# Side-chain swaps in an antibody Fv against a Halopelagius DUF7344 protein

The starting design was an antibody Fv modelled against a DUF7344 domain-containing protein from Halopelagius, of which the sequence below may be a single domain. All structures and binding outcomes here were computational predictions, and none was measured in an assay.

Target: MAAKEGGNWFDGAFGDYFAVLGEEHRDAVVEILADEGSSVGLSELAERVAAETRGVSLDGLPASDVERVELSLHHNHLPKLDEAGVVAYASGEKHVAPTDDTEAADDLVGSDHPFSTV

Starting design: VH: QVQLVESGPGLVQPSQSLSITCTVSGFSLSRSHIHWVRQSPGKGLEWLGVIFRDGKTYYNAAFISRLSITKDNSKSQVFFKMNSLQPNDTAVYYCDRESRILFASVYWGQGTLVTVSA VL: DVLMTQSPLSLPVSLGDQASISCRSSQTLVNSYGNIFFEWYLQKPGQSPKLLIYKVSRQLYGVPDRFSGSGSGTDFTLKISRVEAEDLGVYYCFQRIKSSATFGGGTKLEIK

This is the structural model for those sequences.
């Protein structure tokens, strides 16, 4: 990741994080990968993201709901997170890995929490 | 799957302290916010407090002088302590996990009944 | 502290009736991002509370479409378009804003 003009990681890294965080699917991806600490296959990640964004156990999810989440992760959310350096998405192999920035991004998940922002 | 289990003393004498342990599994306590809620016949549901992932606590003002919430991430346990119990503290005590994605209490323990002798 | 006042305290219905439960807060519940963290829970005897509605009007996955939440400012409403036996119990409104959280006093939905 190249440094932005002005030389401040706030202008670059935080700006990139805020551009991609605050969306339920991307926040769930970050939470899951930070907790896992290692690579996760796209299909498994989609199951866990679907469960988290819906607030239910995986047992309560139709396969079609998981498939829709998987498609949105593959085509939209993971490319955005990868571009921001928050995850490393091997799109051809359909594996997602945490990066050195994943933990810092996870610290910002929920930074608009009702207790902390009012 | 996500599970929270409250373990408490059942019966407490007046003026004694209450200690309840919430043991969690299926998620990382170190990345979670855990709330405490009780239900009594006279007052319904009452929010008591929360411990954030970083260990910061917030308490209901009516309880703050006698309530302490702590945790041990390595044991996946949250500890609830309330001093100076009286008969009107008889209630079912719950711990719950806030979804960092939905900002709402989705996952609840089964609760533990605490009876304070008259 | 934010006071949450529910009405009615008891709501007797016949199965199939529409039901409407009101919750009024002592303050507006909007955070600095414009979000309103207002929720509805159902609790049945011997069970943990169950989240139905979050962020005023969002149904939790699996909650029947007959439940709808609305409101703004200090006035919030839960409607059940056709009450079924499984809907009976005590309904609580809940706010989580400004380092505190508050339940309403509850509304018992029961058969006439």
């Amino acid at each position: 990741m190249a440094a932005k003009e002005g030389g401040n990681w706030f202008d670059g890294a935080f700006g990139d994080y805020f551009a991609v965080l605050g969306e339920e699917h991307r926040d769930a991806v970050v939470e899951i990968l930070a907790d896992e600490g290692s690579s996760v296959g796209l299909s498994e990640l989609a199951e866990r993201v679907a469960a988290e964004t819906r607030g239910v156990s995986l047992d309560g999810l139709p396969a079609s709901d998981v498939e829709r989440v998987e498609l949105s992760l593959h085509h939209n959310h993971l490319p955005k997170l990868d571009e921001a350096g928050v995850v490393a998405y091997a799109s051809g192999e359909k594996h997602v890995a945490p990066t050195d920035d994943t933990e810092a991004a996870d610290d910002l998940v929920g930074s608009d929490h009702p207790f902390s922002t009012v | 799957q996500v599970q929270l289990v409250e373990s408490g003393p059942g019966l407490v004498q007046p003026s004694q302290s209450l200690s309840i342990t919430c043991t969690v599994s299926g998620f990382s306590l170190s990345r979670s916010h855990i709330h405490w809620v009780r239900q009594s016949p006279g007052k319904g549901l009452e929010w008591l407090g929360v411990i954030f992932r970083d260990g910061k606590t917030y308490y209901n003002a009516a309880f703050i002088s006698r309530l302490s919430i702590t945790k041990d991430n390595s044991k996946s346990q949250v500890f609830f302590k309330m001093n100076s119990l009286q008969p009107n503290d008889t209630a079912v005590y719950y711990c719950d996990r806030e979804s960092r994605i939905l900002f709402a209490s989705v996952y609840w323990g089964q609760g533990t009944l605490v009876t304070v002798s008259a | 502290d934010v006071l949450m006042t529910q009405s009615p305290l008891s709501l007797p219905v016949s199965l199939g009736d529409q039901a409407s439960i009101s919750c009024r807060s002592s303050q507006t519940l909007v955070n600095s991002y414009g979000n309103i963290f207002f929720e509805w829970y159902l609790q049945k005897p011997g069970q943990s509370p169950k989240l139905l509605i979050y962020k005023v009007s969002r149904q939790l996955y699996g909650v029947p479409d007959r439940f709808s939440g609305s409101g703004s400012g200090t006035d919030f409403t839960l409607k059940i378009s056709r009450v079924e036996a499984e809907d009976l119990g005590v309904y609580y409104c809940f706010q989580r804003i400004k380092s505190s959280a508050t339940f309403g006093g509850g509304t018992k939905l029961e058969i006439k």

Residues are numbered sequentially along each chain, not by an antibody numbering scheme.

The Fv sat across acidic helices and neighbouring loops. Heavy-chain R31, R53 and R100 formed salt bridges with a patch made up of target E31, D35, E103, D106 and D107. In CDR-H3, heavy-chain I101 rested against target E24, D27, A28 and T53. Near the target's C-terminus, F115 lay against heavy-chain W47, V50, F52 and Y58, while the light chain met the adjacent P114. Elsewhere, light-chain R58 paired with target E24, and light-chain Y61 reached target R54, V56, L61 and D65.

Each mutant was built from and compared with the reference, meaning the best design so far.

## 1. Heavy-chain R97K/Y107M

Predicted binding was essentially unchanged by R97K/Y107M, and the starting design remained the reference. Both positions lie in CDR-H3. Heavy-chain R97 had formed a salt bridge with target E52, which the lysine only grazed. Heavy-chain Y107 had rested on target G55, whereas the methionine found no lasting partner. Losing these contacts at no net cost suggested that they contributed little.

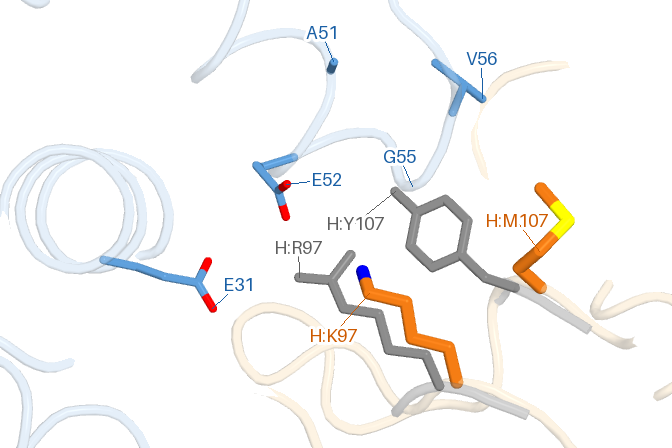
Heavy-chain R97K/Y107M near target E52 and G55, with old side chains in gray, new ones in orange and target residues in blue. Each close-up shows one of several predicted models, with close polar atoms joined by dashes; a bond that most other predictions lack is treated as absent in the text.

## 2. Heavy-chain F103E

F103E was predicted to improve binding and became the reference. The CDR-H3 phenylalanine had lain against target G110 and H113. The glutamate kept the H113 contact but brought its negative charge close to target D112. Light-chain F37 gained contact with target H113, and light-chain Y54 hydrogen-bonded to target E24, while heavy-chain R31 lost its salt bridge to target D35 and heavy-chain R53 its bond to the target D106 backbone. Like charges normally repel, and these contacts did not clearly explain the gain.

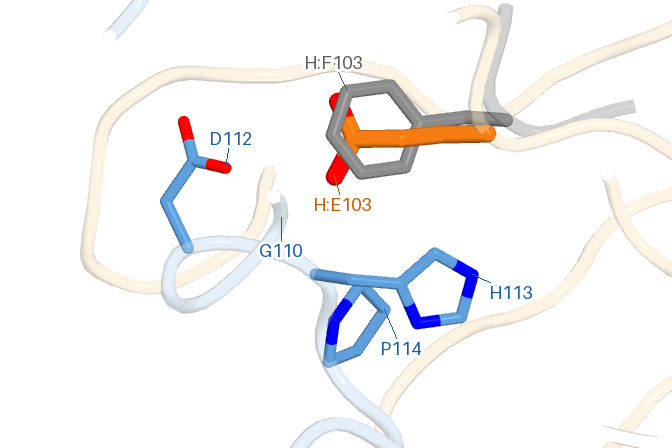
Heavy-chain F103E beside target G110, D112 and H113.

## 3. Heavy-chain F52T

The F52T mutant scored about level with the reference and was not kept. In CDR-H2, the phenylalanine had pressed against target F115, which the small threonine hardly reached. Other contacts may have compensated: light-chain R96 closed in on target F115, heavy-chain K56 met target T117, and heavy-chain R31 regained its salt bridge with target D35.

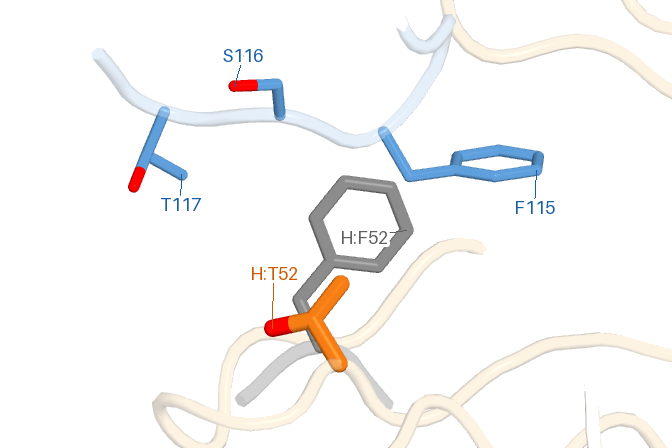
Heavy-chain F52T next to target F115, S116 and T117.

## 4. Heavy-chain R31E/E98L

With R31E/E98L the modelled interaction got weaker, so the reference stood. The CDR-H1 arginine had formed salt bridges with target E103 and D106, and glutamate instead placed a like charge beside target D35 and D106. In CDR-H3, the leucine lost the hydrogen bond and packing that heavy-chain E98 had made with target H113. Light-chain F37 also let go of target H113 and P114. Either repulsion or the looser hold on this loop could have been responsible.

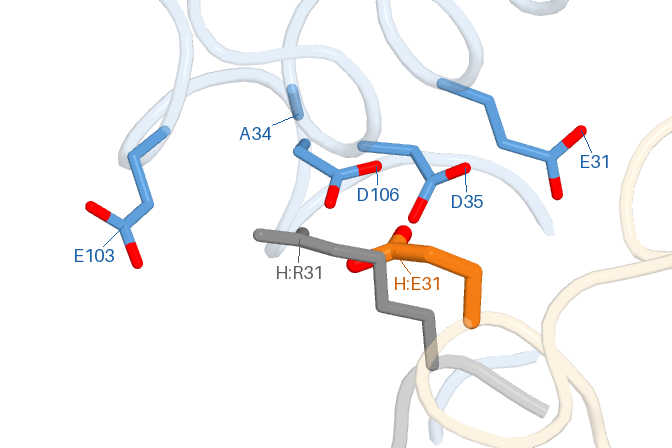
Heavy-chain R31E facing target D35, E103 and D106.

## 5. Light-chain R96A/S100T

The predicted effect of R96A/S100T was positive, and both CDR-L3 swaps were carried forward. Light-chain R96 had only brushed target H113, P114 and F115, whereas alanine sat against the proline. Threonine at light-chain 100 stayed as marginal to target F115 as serine had been.

Light-chain S99 gained a backbone-to-backbone hydrogen bond with target P114, and heavy-chain Y58 bonded to the target F115 backbone, although light-chain F37 lost target H113. Removing a long, charged side chain may have let the loop settle closer, but neither swap was tested alone.

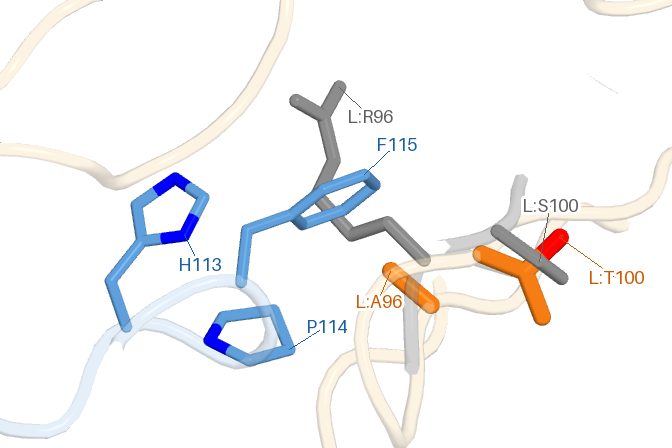
Light-chain R96A/S100T around target H113, P114 and F115.

## 6. Heavy-chain I101N

I101N was predicted to impair binding severely and was discarded. The CDR-H3 isoleucine had nestled among target E24, D27, A28 and T53. With asparagine, the complex could not be placed reliably, so there were no new contacts to interpret. Despite the acids around it, this spot probably needed a nonpolar side chain to cover target A28 and the carbon-rich parts of its neighbours.

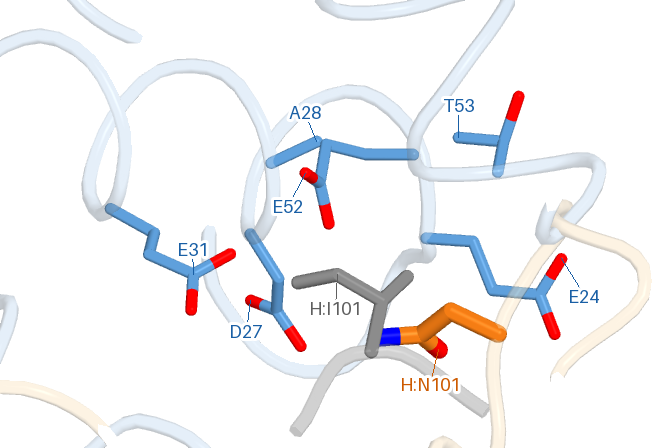
Heavy-chain I101N, overlaid on the reference pose, among target E24, D27, A28 and T53.

## 7. Heavy-chain R31Y and light-chain Y61H

The R31Y/Y61H mutant scored far below the reference and was dropped. Tyrosine at heavy-chain 31 still lay against target A34 and D35 and bonded to the A34 backbone, but it could not replace the arginine's salt bridges to target D35, E103 and D106. In CDR-L2, histidine kept contact with target R54 but lost the tyrosine's contact with target V56 and its hydrogen bond to target D65. The pose shifted, and heavy-chain R100 came away from target V109. With separate anchors altered together, the cost could not be assigned to either.

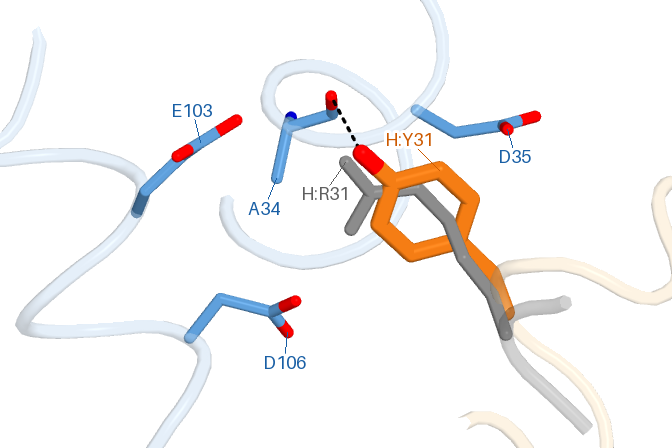
Heavy-chain R31Y near target A34, D35, E103 and D106.

## 8. Light-chain Y61F/A96G

Predicted binding was reduced by Y61F/A96G, leaving the reference in place. Phenylalanine lay against target R54, V56 and L61, but had no hydroxyl to bond with target D65. Glycine at light-chain 96 only skimmed target P114, where the alanine methyl had fitted. The hydrogen bonds from heavy-chain Y58 and light-chain S99 to the target P114–F115 backbone also disappeared. Each swap removed a small group that had been in use, and new contacts from heavy-chain E103 to target G110 and H113 apparently did not make up for that.

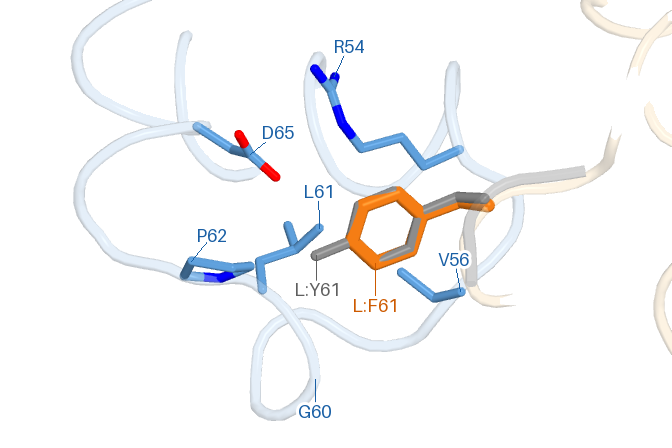
Light-chain Y61F beside target R54, V56, L61 and D65.

## 9. Heavy-chain R31Y/L102V

R31Y/L102V had a strongly negative predicted effect and was not kept. No trustworthy pose emerged. Heavy-chain L102, in CDR-H3, had made only glancing contact with target E24, E52, T53 and G55, whereas heavy-chain R31 had been paired with the acidic patch. As in mutants 4 and 7, losing the positive charge was a plausible cause, though valine might also have altered the shape of CDR-H3.

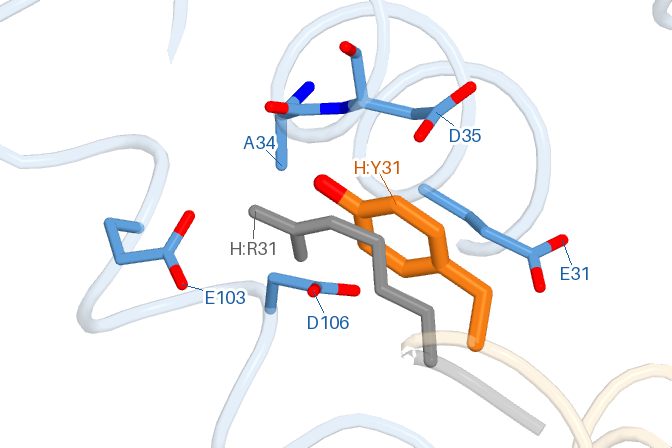
Heavy-chain R31Y, overlaid on the reference pose, near target D35, E103 and D106.

## 10. Heavy-chain Y107W and light-chain S99I

The modelled interaction weakened with Y107W/S99I, and the reference was retained. Tryptophan extended the tyrosine's contact with target G55 to target E52. In CDR-L3, isoleucine still touched target F115 but lost the serine's hydrogen bonds to the target P114 and F115 backbone. Heavy-chain Y58 also lost its bond to that stretch, and heavy-chain I101 drew away from target T53. A bulky, branched residue may have disturbed the close backbone approach that serine allowed.

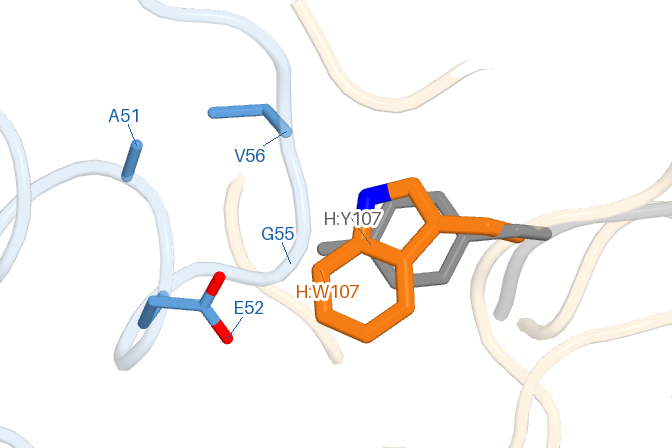
Heavy-chain Y107W next to target E52 and G55.

## 11. Heavy-chain K56V/S99N

K56V/S99N scored above the reference and replaced it. In CDR-H2, the lysine had had no consistent partner, and the valine just brushed target T117. In CDR-H3, the serine had scarcely reached target E52, while the longer asparagine hydrogen-bonded to its backbone. That bond was the most visible explanation, since an amide suits an exposed backbone group, but a contribution from the valine could not be excluded.

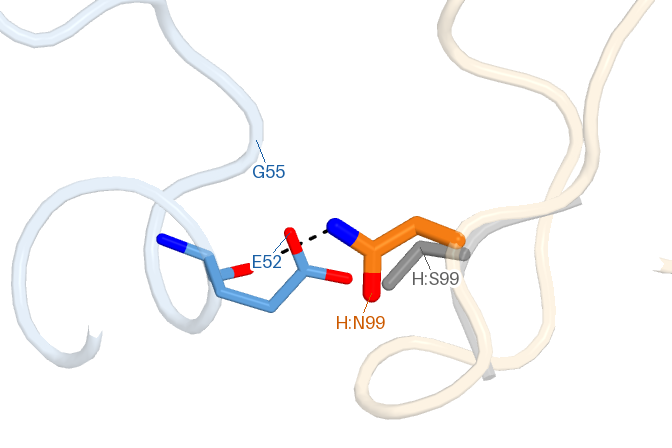
Heavy-chain S99N near target E52 and G55.

## 12. Heavy-chain R53Y and light-chain T100Y

Predicted binding fell sharply with R53Y/T100Y, so neither swap was adopted. Heavy-chain R53, in CDR-H2, had formed salt bridges with target D106 and D107, and light-chain T100 had sat at the fringe of target F115. The mutant's placement was too uncertain to read contacts from. Lost charge pairing, crowding by a large ring in CDR-L3, or both may have been to blame.

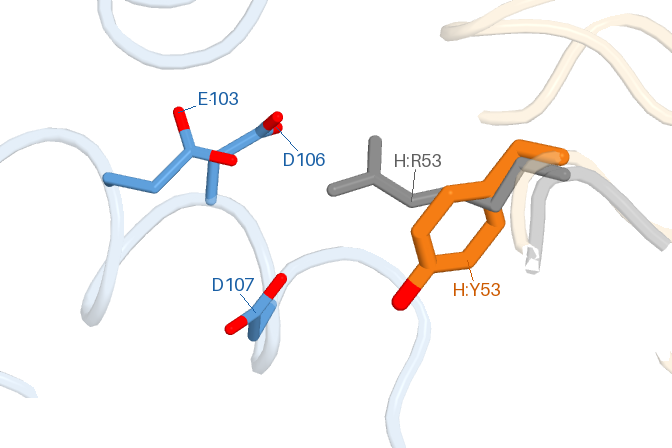
Heavy-chain R53Y, overlaid on the reference pose, facing target E103, D106 and D107.

## 13. Heavy-chain Y58Q/I101V

Y58Q/I101V was predicted to impair binding and was set aside. The CDR-H2 tyrosine had lain against target F115, whereas glutamine made no stable contact. Valine at heavy-chain 101 still met target E24, D27 and A28, and exchanged target T53 for E52. Heavy-chain F52 lost target H113 and gained target T117. Unlike asparagine, valine preserved most of the isoleucine's packing, which fitted a need for nonpolar character there. The missing aromatic wall beside target F115 may have accounted for much of the decline.

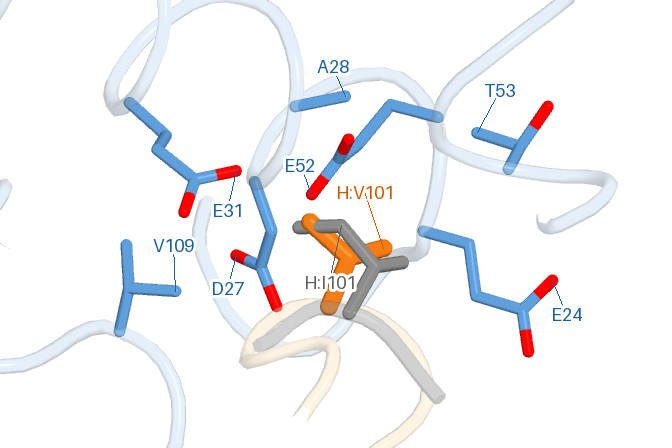
Heavy-chain I101V among target E24, D27, A28, E52 and T53.

## 14. Heavy-chain E103F

Restoring the original phenylalanine with E103F weakened the modelled interaction, so glutamate stayed. The ring lay against target G110 and D112 and removed the like-charge pairing with the latter, while heavy-chain Y107 lost target G55. The result agreed with mutant 2 in a different background, although the local contacts again offered no good reason for the preference.

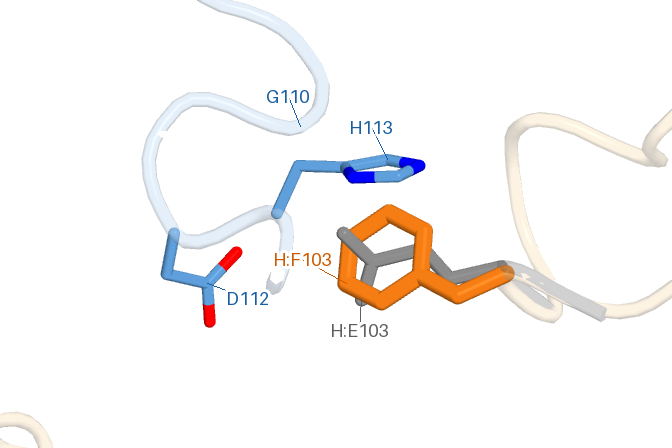
Heavy-chain E103F beside target G110, D112 and H113.

## 15. Heavy-chain N99F and light-chain N31T

The N99F/N31T mutant scored far below the reference and was discarded. It gave no dependable pose. Phenylalanine could not supply the side-chain hydrogen bond that heavy-chain N99 had made to the target E52 backbone, and it may have been too large for a site that had accepted serine and asparagine. Light-chain N31 had been only loosely associated with target D112, but its replacement could have affected CDR-L1.

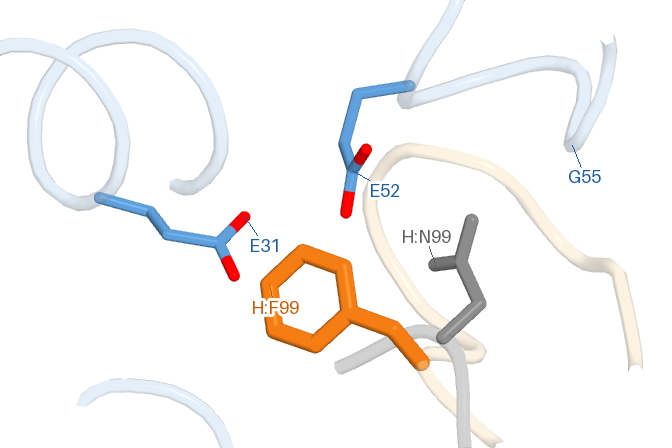
Heavy-chain N99F, overlaid on the reference pose, near target E31, E52 and G55.

## 16. Heavy-chain F52T/Y58F

The predicted effect of F52T/Y58F was negative, and the reference stood. Both new side chains touched target F115, but threonine lost the contact heavy-chain F52 had made with target H113. Heavy-chain E98 also stopped packing against that histidine, and light-chain S99 against target F115. F52T alone had been neutral in mutant 3, when the ring was not touching target H113. The difference could therefore have reflected Y58F, the changed background or the combination.

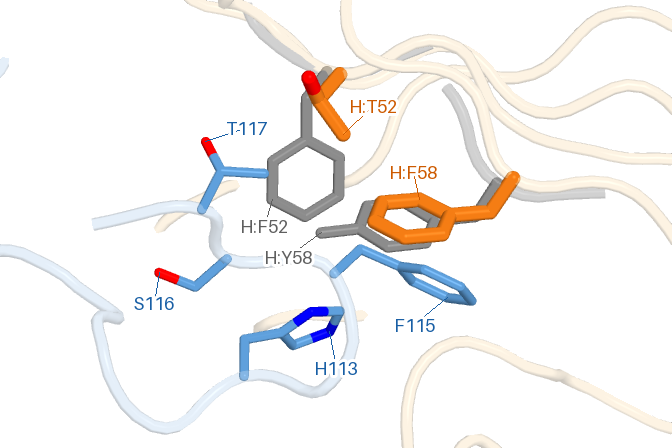
Heavy-chain F52T/Y58F around target H113, F115 and T117.

## 17. Heavy-chain D54T and light-chain F37L

With D54T/F37L, predicted binding was reduced, and the swaps were not kept. Neither aspartate nor threonine at heavy-chain 54 held a contact with the target. In CDR-L1, phenylalanine had covered target D112 and P114, whereas leucine met target H113 and P114. Light-chain A96 lost target P114, heavy-chain I101 lost target T53, and heavy-chain R53 lost its salt bridge to target D106. The smaller leucine may have seated the target loop less well, or the threonine may have repositioned the adjacent arginine.

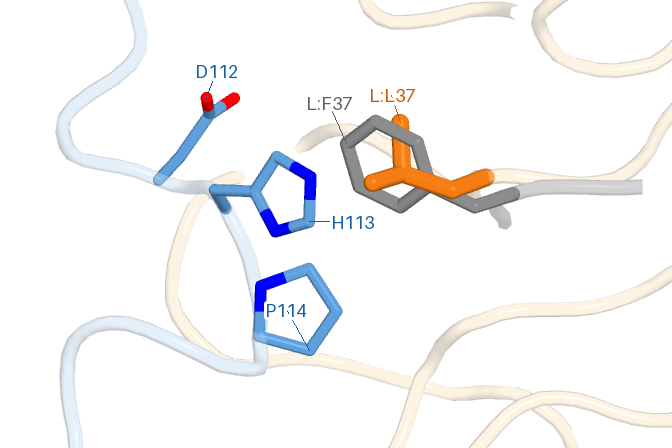
Light-chain F37L next to target D112, H113 and P114.

## The final design

Mutant 11 was the best design overall, carrying heavy-chain K56V/S99N/F103E and light-chain R96A/S100T. Its predicted binding was far better than that of the starting design, and its interface was modelled with confidence.

Final design: VH: QVQLVESGPGLVQPSQSLSITCTVSGFSLSRSHIHWVRQSPGKGLEWLGVIFRDGVTYYNAAFISRLSITKDNSKSQVFFKMNSLQPNDTAVYYCDRENRILEASVYWGQGTLVTVSA VL: DVLMTQSPLSLPVSLGDQASISCRSSQTLVNSYGNIFFEWYLQKPGQSPKLLIYKVSRQLYGVPDRFSGSGSGTDFTLKISRVEAEDLGVYYCFQAIKSTATFGGGTKLEIK

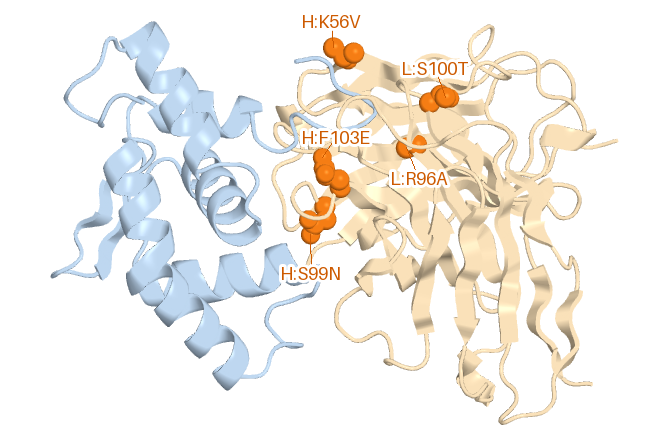
The final complex, with the target in pale blue, the binder in pale orange and side chains that differ from the start as orange spheres.

## What the predictions favored

The predictions favored positive charge opposite target E103, D106 and D107. Arginines at heavy-chain 31, 53 and 100 supplied it. Every mutant that replaced heavy-chain R31 or R53 scored lower, though always alongside another swap, and heavy-chain R100 was never varied. Charge matching was not a universal guide: glutamate beat phenylalanine at heavy-chain 103 in both directions, despite nearby target D112.

The clearest single requirement was at heavy-chain 101, where isoleucine filled the space beside target A28 and polar asparagine was not tolerated. Nearby, the favored design had a compact hydrogen-bonding side chain, asparagine at heavy-chain 99, for the target E52 backbone.

Target H113, P114 and F115 were best served by aromatic walls, notably heavy-chain Y58 and light-chain F37, with small CDR-L3 residues allowing a close approach: alanine at light-chain 96 and serine at light-chain 99. Heavy-chain E98 added a hydrogen bond to target H113. At light-chain 61, tyrosine offered both a ring for target R54 and V56 and a hydroxyl for target D65. These preferences came from paired swaps and were less certain.

The changes to avoid, on these predictions, were removing the arginines facing the acidic patch, making heavy-chain 101 polar, stripping the aromatic cover from target P114 and F115, and putting bulky side chains at heavy-chain 99 or light-chain 99 and 100.